# Designing a minibinder against UreE

A phenylalanine on a strand, beside a helix that carries two glycines, is the most distinctive residue of this site. The target is urease accessory protein UreE from Paenibacillus azoreducens, and the binder has 64 residues.

Target sequence: MIIEEIIANIEHLDREEIGKRHIEKVYLESADLVKRIQRVTTDHGNEIGIRLKQQRDLVAGDVLYMDDKNMIIVDVHSDDLLVIRPRSLQEMGNIAHQLGNRHLPAQFERDEMLVQYDYLVEELLVQLHIPHAREERKVKQAFRHIGHSHG

Starting binder: SKKDFAKAAKYIFLAMQDPGNMDALAKEIAELLKENPGSPEIDFSSGDEKGEKFQKLLKEYLNQ

Modelled complex:
Amino acid sequence: MIIEEIIANIEHLDREEIGKRHIEKVYLESADLVKRIQRVTTDHGNEIGIRLKQQRDLVAGDVLYMDDKNMIIVDVHSDDLLVIRPRSLQEMGNIAHQLGNRHLPAQFERDEMLVQYDYLVEELLVQLHIPHAREERKVKQAFRHIGHSHG
Amino acid sequence: SKKDFAKAAKYIFLAMQDPGNMDALAKEIAELLKENPGSPEIDFSSGDEKGEKFQKLLKEYLNQ
Repeated sequence: MIIEEIIANIEHLDREEIGKRHIEKVYLESADLVKRIQRVTTDHGNEIGIRLKQQRDLVAGDVLYMDDKNMIIVDVHSDDLLVIRPRSLQEMGNIAHQLGNRHLPAQFERDEMLVQYDYLVEELLVQLHIPHAREERKVKQAFRHIGHSHG
Repeated sequence: SKKDFAKAAKYIFLAMQDPGNMDALAKEIAELLKENPGSPEIDFSSGDEKGEKFQKLLKEYLNQ
């Protein structure tokens, strides 16, 4: 089986559509979400090829296959993260400034800044007295440098 | 309001990585701060050249 297109993301499907189907998962490392061409094995032992025609990353919850009885979806293994929880806008601004200057990949959700674990970043957070925790967490998207057009 | 912190942090982070967008990002943060009176001022003036440039732009938009 070769998957050339992503059908949908599970976030955008009705619970009835999900609940009537058996769920089979492809577990990826978050770093592999950027790979549009790869061979993977599902949690049921089925081998599938991914060869996306679209210029996009895989995202957790992406539906690779769907029929009337079955779904195959993307899931991710946990990453070892630093979860940064500044107490104020000043603390948030300070750490965003410092990490931005280092060109580290980061994700921003709600009141948290997420980076992959890095001993030097941890030392910086301690020196700045910024609340943080080291956690294993599933991310929805790959960590990438933010590339964008100036448009 | 904690949503606002994450948005501000993202824009500061982007401005430090790609200074070509710094003006637009400073404008967006200034508008966010005006909508949230009492938010502490962010001060980068003693940090580095990019931080000082961003701080100047931010203050300019806050005074509009």

Structures and outcomes here are computed rather than measured, with each change in binding reflecting a model's rating of the interface. Every substitution is in the binder, and each design is built on and compared with the baseline, the best design so far. The first baseline is the starting binder, which the model cannot place reliably on the target.

## The binder's loops and N-terminus

Q: Design 1 makes G20S/I42S, in helix 2 and a loop, where neither residue has defined contacts. What happens?

A: Predicted binding is essentially unchanged, and the baseline stays. Neither serine finds a lasting contact with the target.

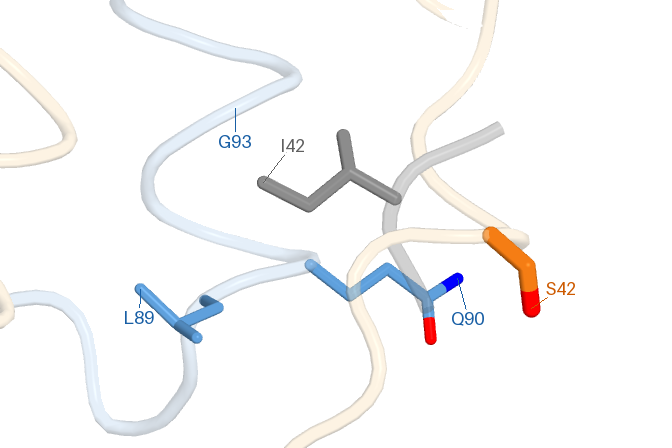
I42S near target L89, Q90 and G93, with the old side chain gray, the new one orange and target residues blue. Each close-up shows one of several predicted models, with close polar atoms joined by dashes; a bond that most other predictions lack is treated as absent in the text.

Q: Design 2 tries I42L alone at the same loop position. How does it compare?

A: It scores about level with the baseline and is set aside. Reshaping this hydrophobic side chain leaves the binder's placement uncertain.

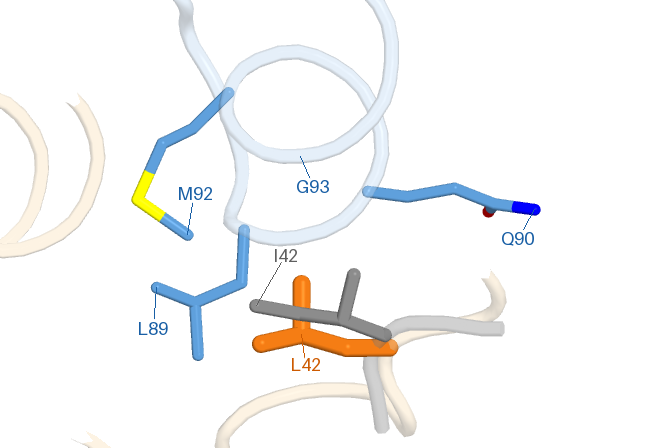
I42L with target L89, Q90, M92 and G93.

Q: Design 3 makes K2R/D18Y, in helix 1 and the loop after it, again with no known partners. What follows?

A: The modelled interaction is much the same, so neither substitution is kept. There is still no dependable pose to interpret.

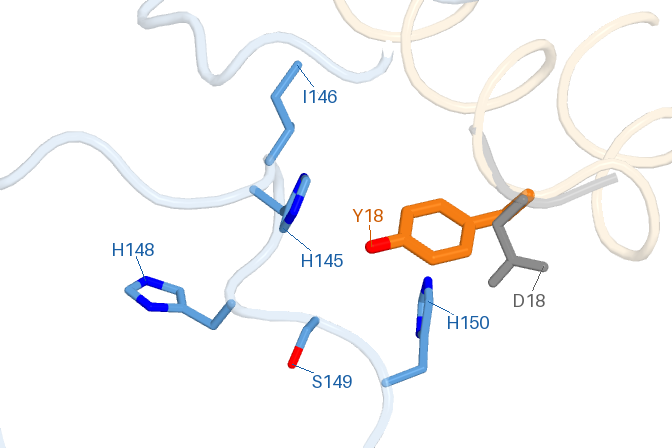
D18Y with target H145, I146, H148, S149 and H150.

Q: Design 4 makes K3E/D43L, in helix 1 and a loop of the still unplaced binder. What is the effect?

A: Predicted binding is improved, and this becomes the baseline. The binder now has a defined pose, with E3 grazing target R110 and L43 brushing target Q90, G93 and N94. Reversing a positive charge near an arginine may help, as may removing a carboxylate beside the target helix, but such light contacts explain little.

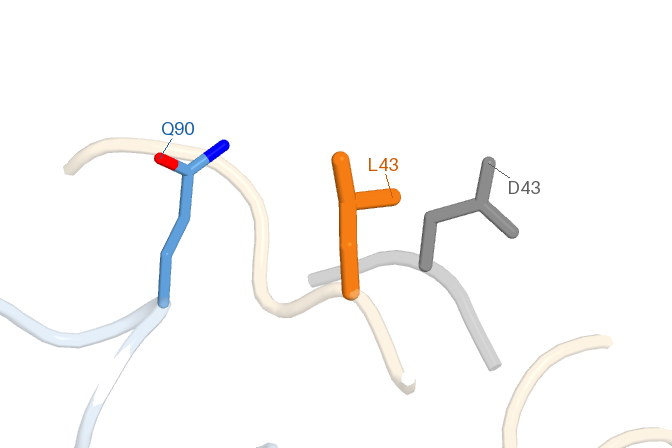
D43L beside target Q90.

## Helix 1 and the surface around target F108

Q: Design 5 makes K10S/P40I/E41D. K10 lies against target F108, while in the loop P40 rests on target L89 and E41 skims Q90. How does it fare?

A: The combination is predicted to weaken binding and is dropped. The pose becomes uncertain again. Serine may be too short to cover F108, or the loop may need its rigid proline; these causes cannot be separated.

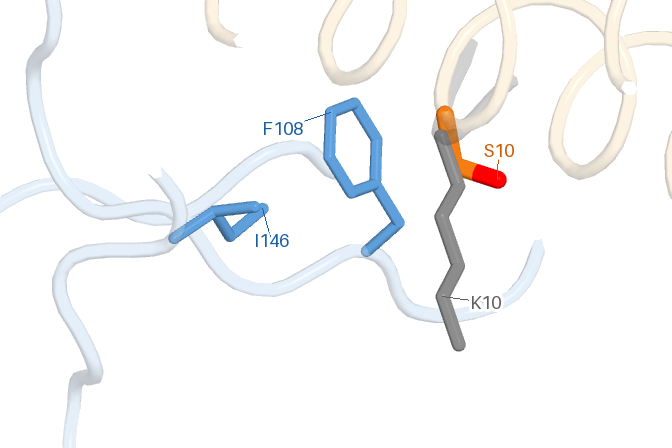
K10S with target F108 and I146.

Q: Design 6 makes F5V/F13T/L14I in helix 1. F5 contacts target P86, S88, L89, M92 and D111. F13 sits among target A96, L99, G100, L104, A106, F108, M113 and I146, and L14 also meets I146. What results?

A: It scores far below the baseline, which stands. The model can no longer place the binder. Losing both aromatic rings probably strips away much hydrophobic packing, and all the replacements are beta-branched, which helices tend to disfavor.

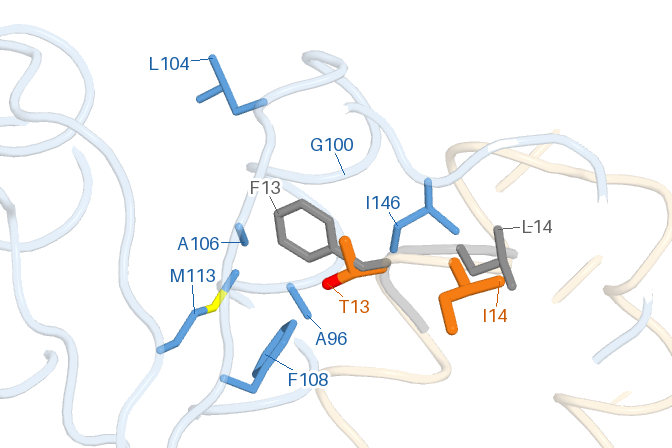
F13T/L14I with target A96, G100, L104, A106, F108, M113 and I146.

Q: Design 7 makes only F13W, in that same largely hydrophobic pocket. What does it do?

A: Predicted binding is greatly improved, making this the new baseline. W13 contacts target L99, G100, P105, A106, F108 and I146, and hydrogen-bonds to the backbone of target L104. The indole likely suits the pocket by combining a broad nonpolar face with an NH donor that phenylalanine lacks. The gain comes even though binder Q17 loses its own bond to L104 and binder S45 its bond to target N94.

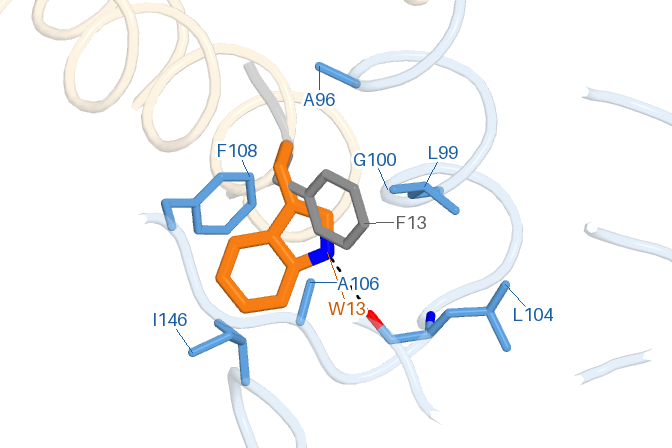
F13W among target A96, L99, G100, L104, A106, F108 and I146.

Q: Design 8 makes K2R/F5M/A9G in helix 1. K2 touches target R110 and forms a salt bridge with D111, F5 lies on target P86, S88, L89 and M92, and A9 meets target M92 and F108. What changes?

A: The modelled interaction gets stronger, and all three are carried forward. R2 keeps the salt bridge despite the like charge of R110 nearby. M5 also reaches D111, while G9 only grazes M92, A96 and F108. Binder S45 regains its bond to target N94, though some packing elsewhere is lost. Flexible methionine and tiny glycine may let the helix seat better, but no substitution can be credited alone.

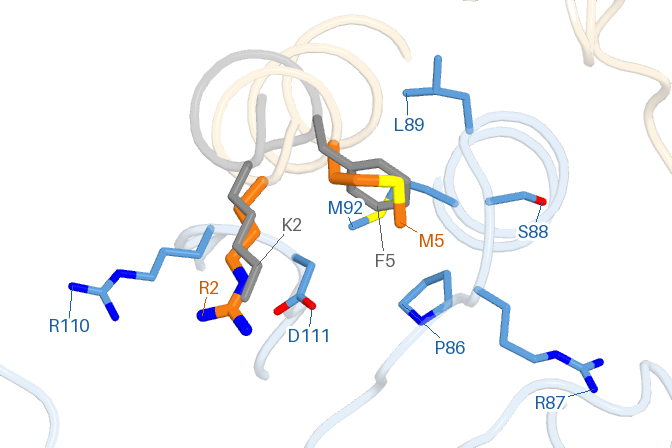
F5M/K2R with target P86, S88, L89, M92, R110 and D111.

## The target helix and its flanks

Q: Design 9 makes R2Y/S39Q/S45Y. R2 pairs with target D111; in the loop, S39 has no regular partner and S45 bonds to target N94 through backbone and side chain. What is predicted?

A: These substitutions are expected to hurt and are not kept. Y2 still touches R110 and D111, but without a salt bridge. Q39 reaches target L89, and Y45 leaves N94 to lie on target H97 and Q98 and bond to N101. The new contacts apparently fail to repay the lost polar ones.

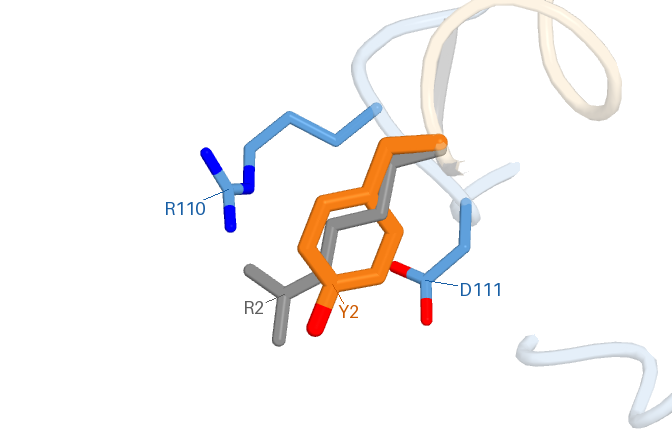
R2Y with target R110 and D111.

Q: Design 10 makes M16Y, where the helix 1 methionine lies across target H97, G100 and N101. How does tyrosine do?

A: Predicted binding is sharply reduced, so methionine stays. Y16 retains H97 and N101 but loses G100, and binder S45 loses its side-chain bond to N94. A slim, nonpolar chain probably fits over the glycine better than a rigid ring.

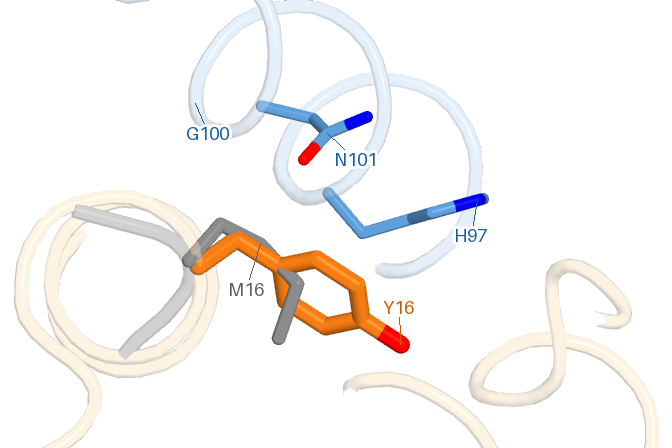
M16Y with target H97, G100 and N101.

Q: Design 11 makes E3R/M16R/F44Y. E3 grazes target R110, M16 sits as before, and loop residue F44 covers target G93 and H97. What is the outcome?

A: The modelled interaction gets much weaker, and the baseline holds. R3 still grazes R110, now with a like charge, and Y44 loses G93. R16 keeps methionine's partners and adds a bond to N101, but binder D48 and K50 lose theirs to H97 and N101 respectively. Arginine may disturb this polar cluster, though any of the substitutions could contribute.

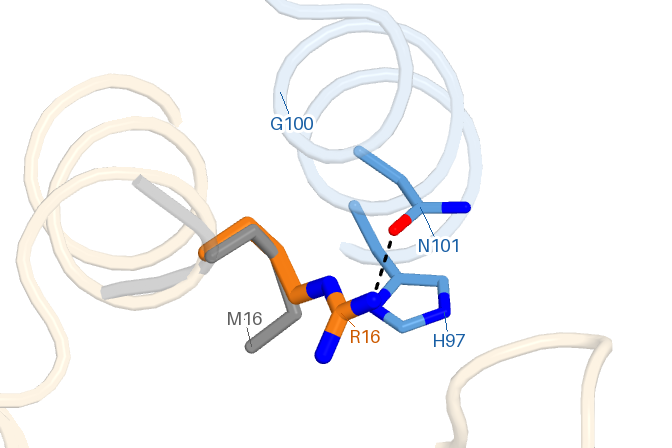
M16R with target H97, G100 and N101.

Q: Design 12 makes A6L/A8S in helix 1. A6 sits against target F108, E109 and R110, sharing a backbone hydrogen bond with R110, and A8 just reaches target L89. What happens?

A: The pair is expected to hurt badly and is discarded. No reliable pose remains. Backbones must come close to bond, so leucine plausibly crowds position 6, although serine's part is not isolated.

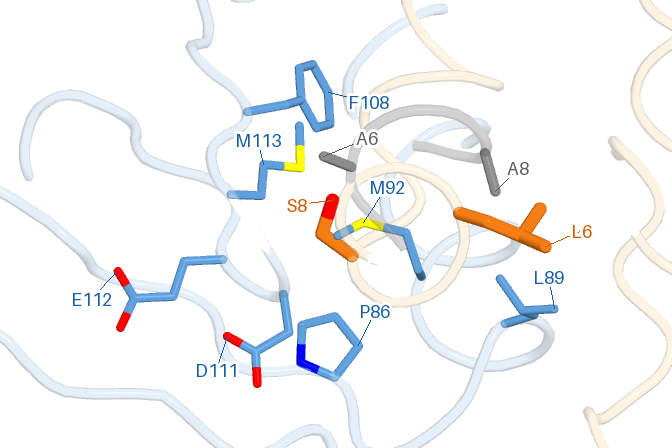
A6L/A8S laid onto the baseline's pose, with target P86, L89, M92, F108, D111 and M113.

Q: Design 13 makes G9D/L32E/L43M. The old contacts are all light: G9 with target M92, A96 and F108, L32 in helix 2 with target L89, and L43 with target Q90 and N94. How does it compare?

A: It scores well below the baseline, by a large margin, and is dropped. The binder's placement is again uncertain. Aspartate at 9 would push a charge into a tight, nonpolar spot, and glutamate at 32 might unsettle the binder's fold.

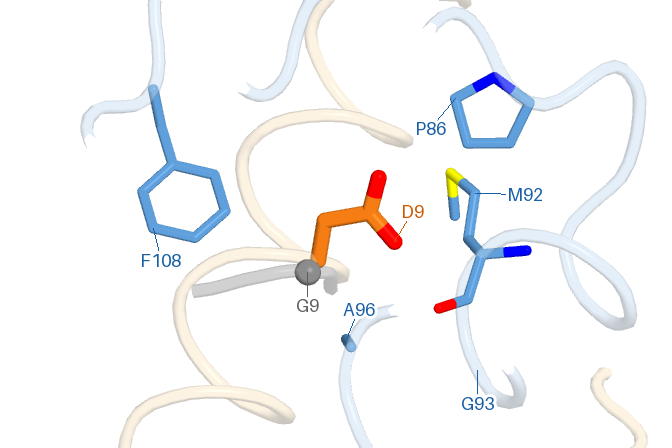
G9D with target P86, M92, G93, A96 and F108.

## The polar edge and the sides of helix 1

Q: Design 14 makes S39T/L43M/S45A in the loop. S39 has no regular partner, L43 brushes target Q90 and N94, and S45 bonds to N94. What follows?

A: Predicted binding is about the same, and the baseline remains. T39 touches target L89, M43 bonds to Q90 through its backbone, and A45 keeps the backbone bond to N94. The serine hydroxyl seems dispensable here, and methionine at 43 looks an unlikely cause of design 13's decline.

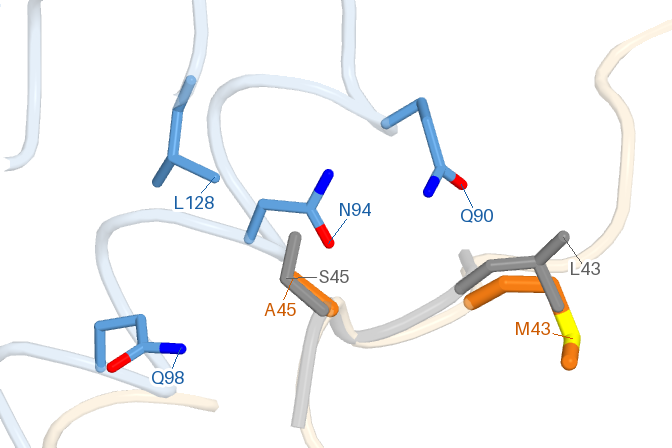
S45A/L43M with target Q90, N94, Q98 and L128.

Q: Design 15 makes D48I, replacing a loop aspartate that hydrogen-bonds to target H97 and N101. What is the effect?

A: It scores on a par with the baseline and is not adopted. I48 rests against N101, binder S46 picks up a bond to H97, and binder P40 and F44 gain contacts with target Q90 and N94. These may offset the lost bonds of D48 and the S45 side chain.

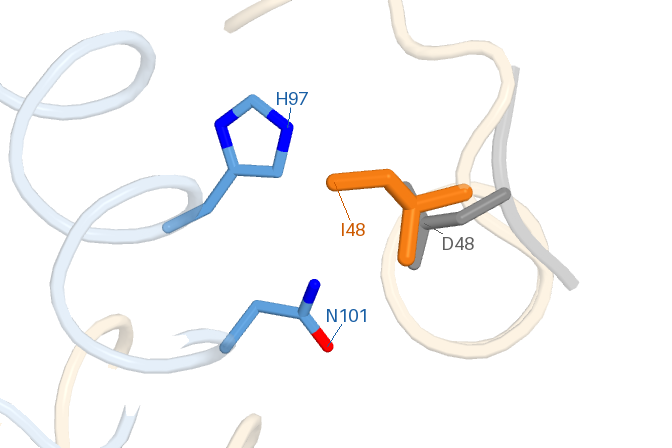
D48I with target H97 and N101.

Q: Design 16 makes I12W, where helix 1 meets target G93, A96 and H97. How does it fare?

A: Tryptophan here is predicted to weaken binding, so isoleucine stays. W12 keeps G93 and H97 but loses A96. In the binder's loop, E41 gains a backbone bond to target Q90 and S45 loses its side-chain bond. The ring is probably too bulky to sit as snugly against the target helix.

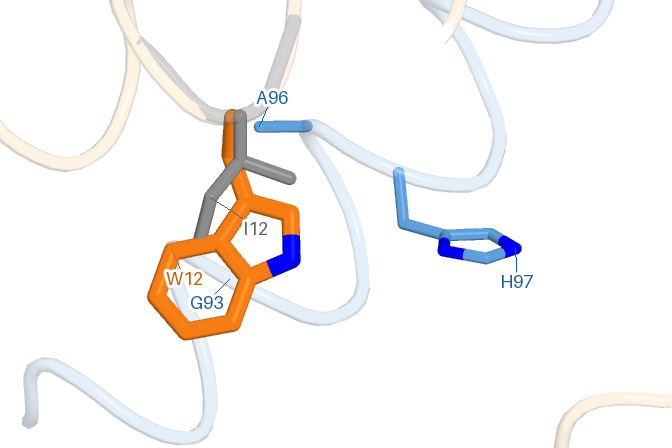
I12W with target G93, A96 and H97.

Q: Design 17 makes E3D/E41V, at residues that only skim target R110 and Q90, respectively. What results?

A: The modelled interaction hardly changes, and neither is kept. D3 preserves the negative charge and light touch at R110, while V41 makes no lasting contact. Both positions appear peripheral.

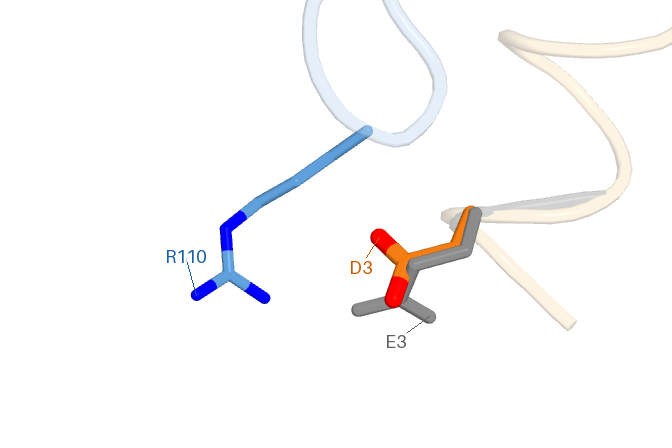
E3D beside target R110.

Q: Design 18 makes A6R/Q17G/K50Y. A6 nestles against target F108 to R110, Q17 in helix 1 contacts target G100, H103 and I146, and K50 in helix 3 bonds to target N101. What is predicted?

A: Predicted binding is greatly reduced, and the design is set aside. R6 keeps the backbone bond to R110 but no longer packs against it, G17 has only a backbone bond to H103, and Y50 loses touch with the target. Crowding at 6 would agree with design 12, but the other losses could matter as much.

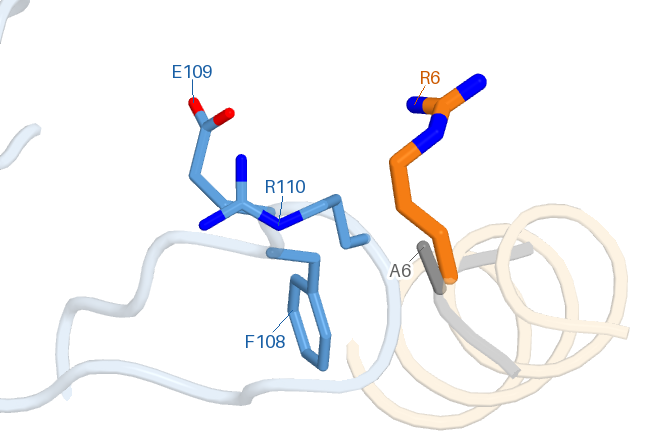
A6R with target F108, E109 and R110.

Q: Design 19 makes A8L/K10A/D48Y. A8 grazes target L89, K10 lies on target F108, and D48 bonds to target H97 and N101. What happens?

A: The combination is expected to hurt severely and is not kept. L8 packs more fully against L89 and A10 still meets F108, but Y48 has no stable partner, and binder F44 loses target G93. Since D48I was tolerated, losing aspartate is probably not the whole cause. Shortening K10, as in design 5, may contribute, but the contacts do not settle it.

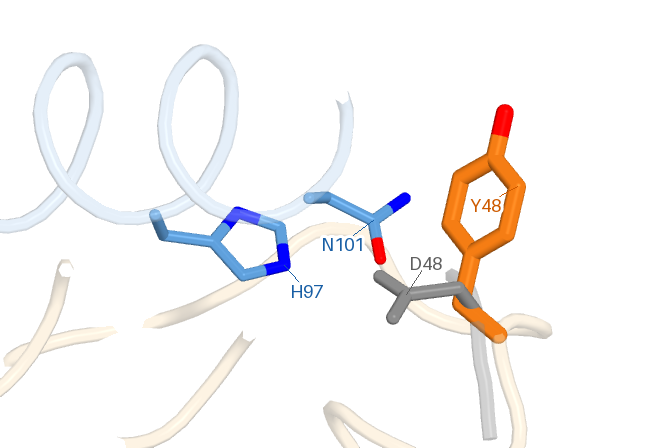
D48Y with target H97 and N101.

## What this target wants

The overall best is design 8, which carries K2R/K3E/F5M/A9G/F13W/D43L. It has a confidently modelled interface and scores far above the start.

Final binder: SREDMAKAGKYIWLAMQDPGNMDALAKEIAELLKENPGSPEILFSSGDEKGEKFQKLLKEYLNQ

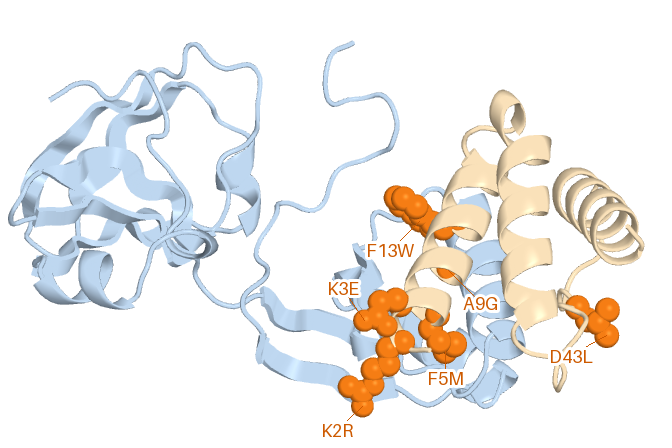
The final complex, with the target pale blue, the binder pale orange and side chains that differ from the start as orange spheres.

The predictions favor an interface carried by binder helix 1. The clearest preference is tryptophan at 13, filling the pocket beside target F108 and bonding to the backbone of L104. Methionine at 16 and isoleucine at 12 suit the target helix from G93 to N101, and each outperforms the aromatic tried in its place.

Evidence from combined substitutions is less certain. It favors small residues at 6 and 9, a sizable hydrophobic side chain at 5, and lysine at 10 over F108. It also favors a positive residue at 2 for target D111 and an acidic one at 3 near R110.

Binder L14, Q17, I42, F44 and K50 complete the modelled interface, and the polar side chains at 45 and 48 appear replaceable, though not by just anything. The predictions argue against bulky rings at 12 and 16 and, more tentatively, against large residues at 6, charge at 9 or 16, and removing the aromatic rings at 5 and 13 together.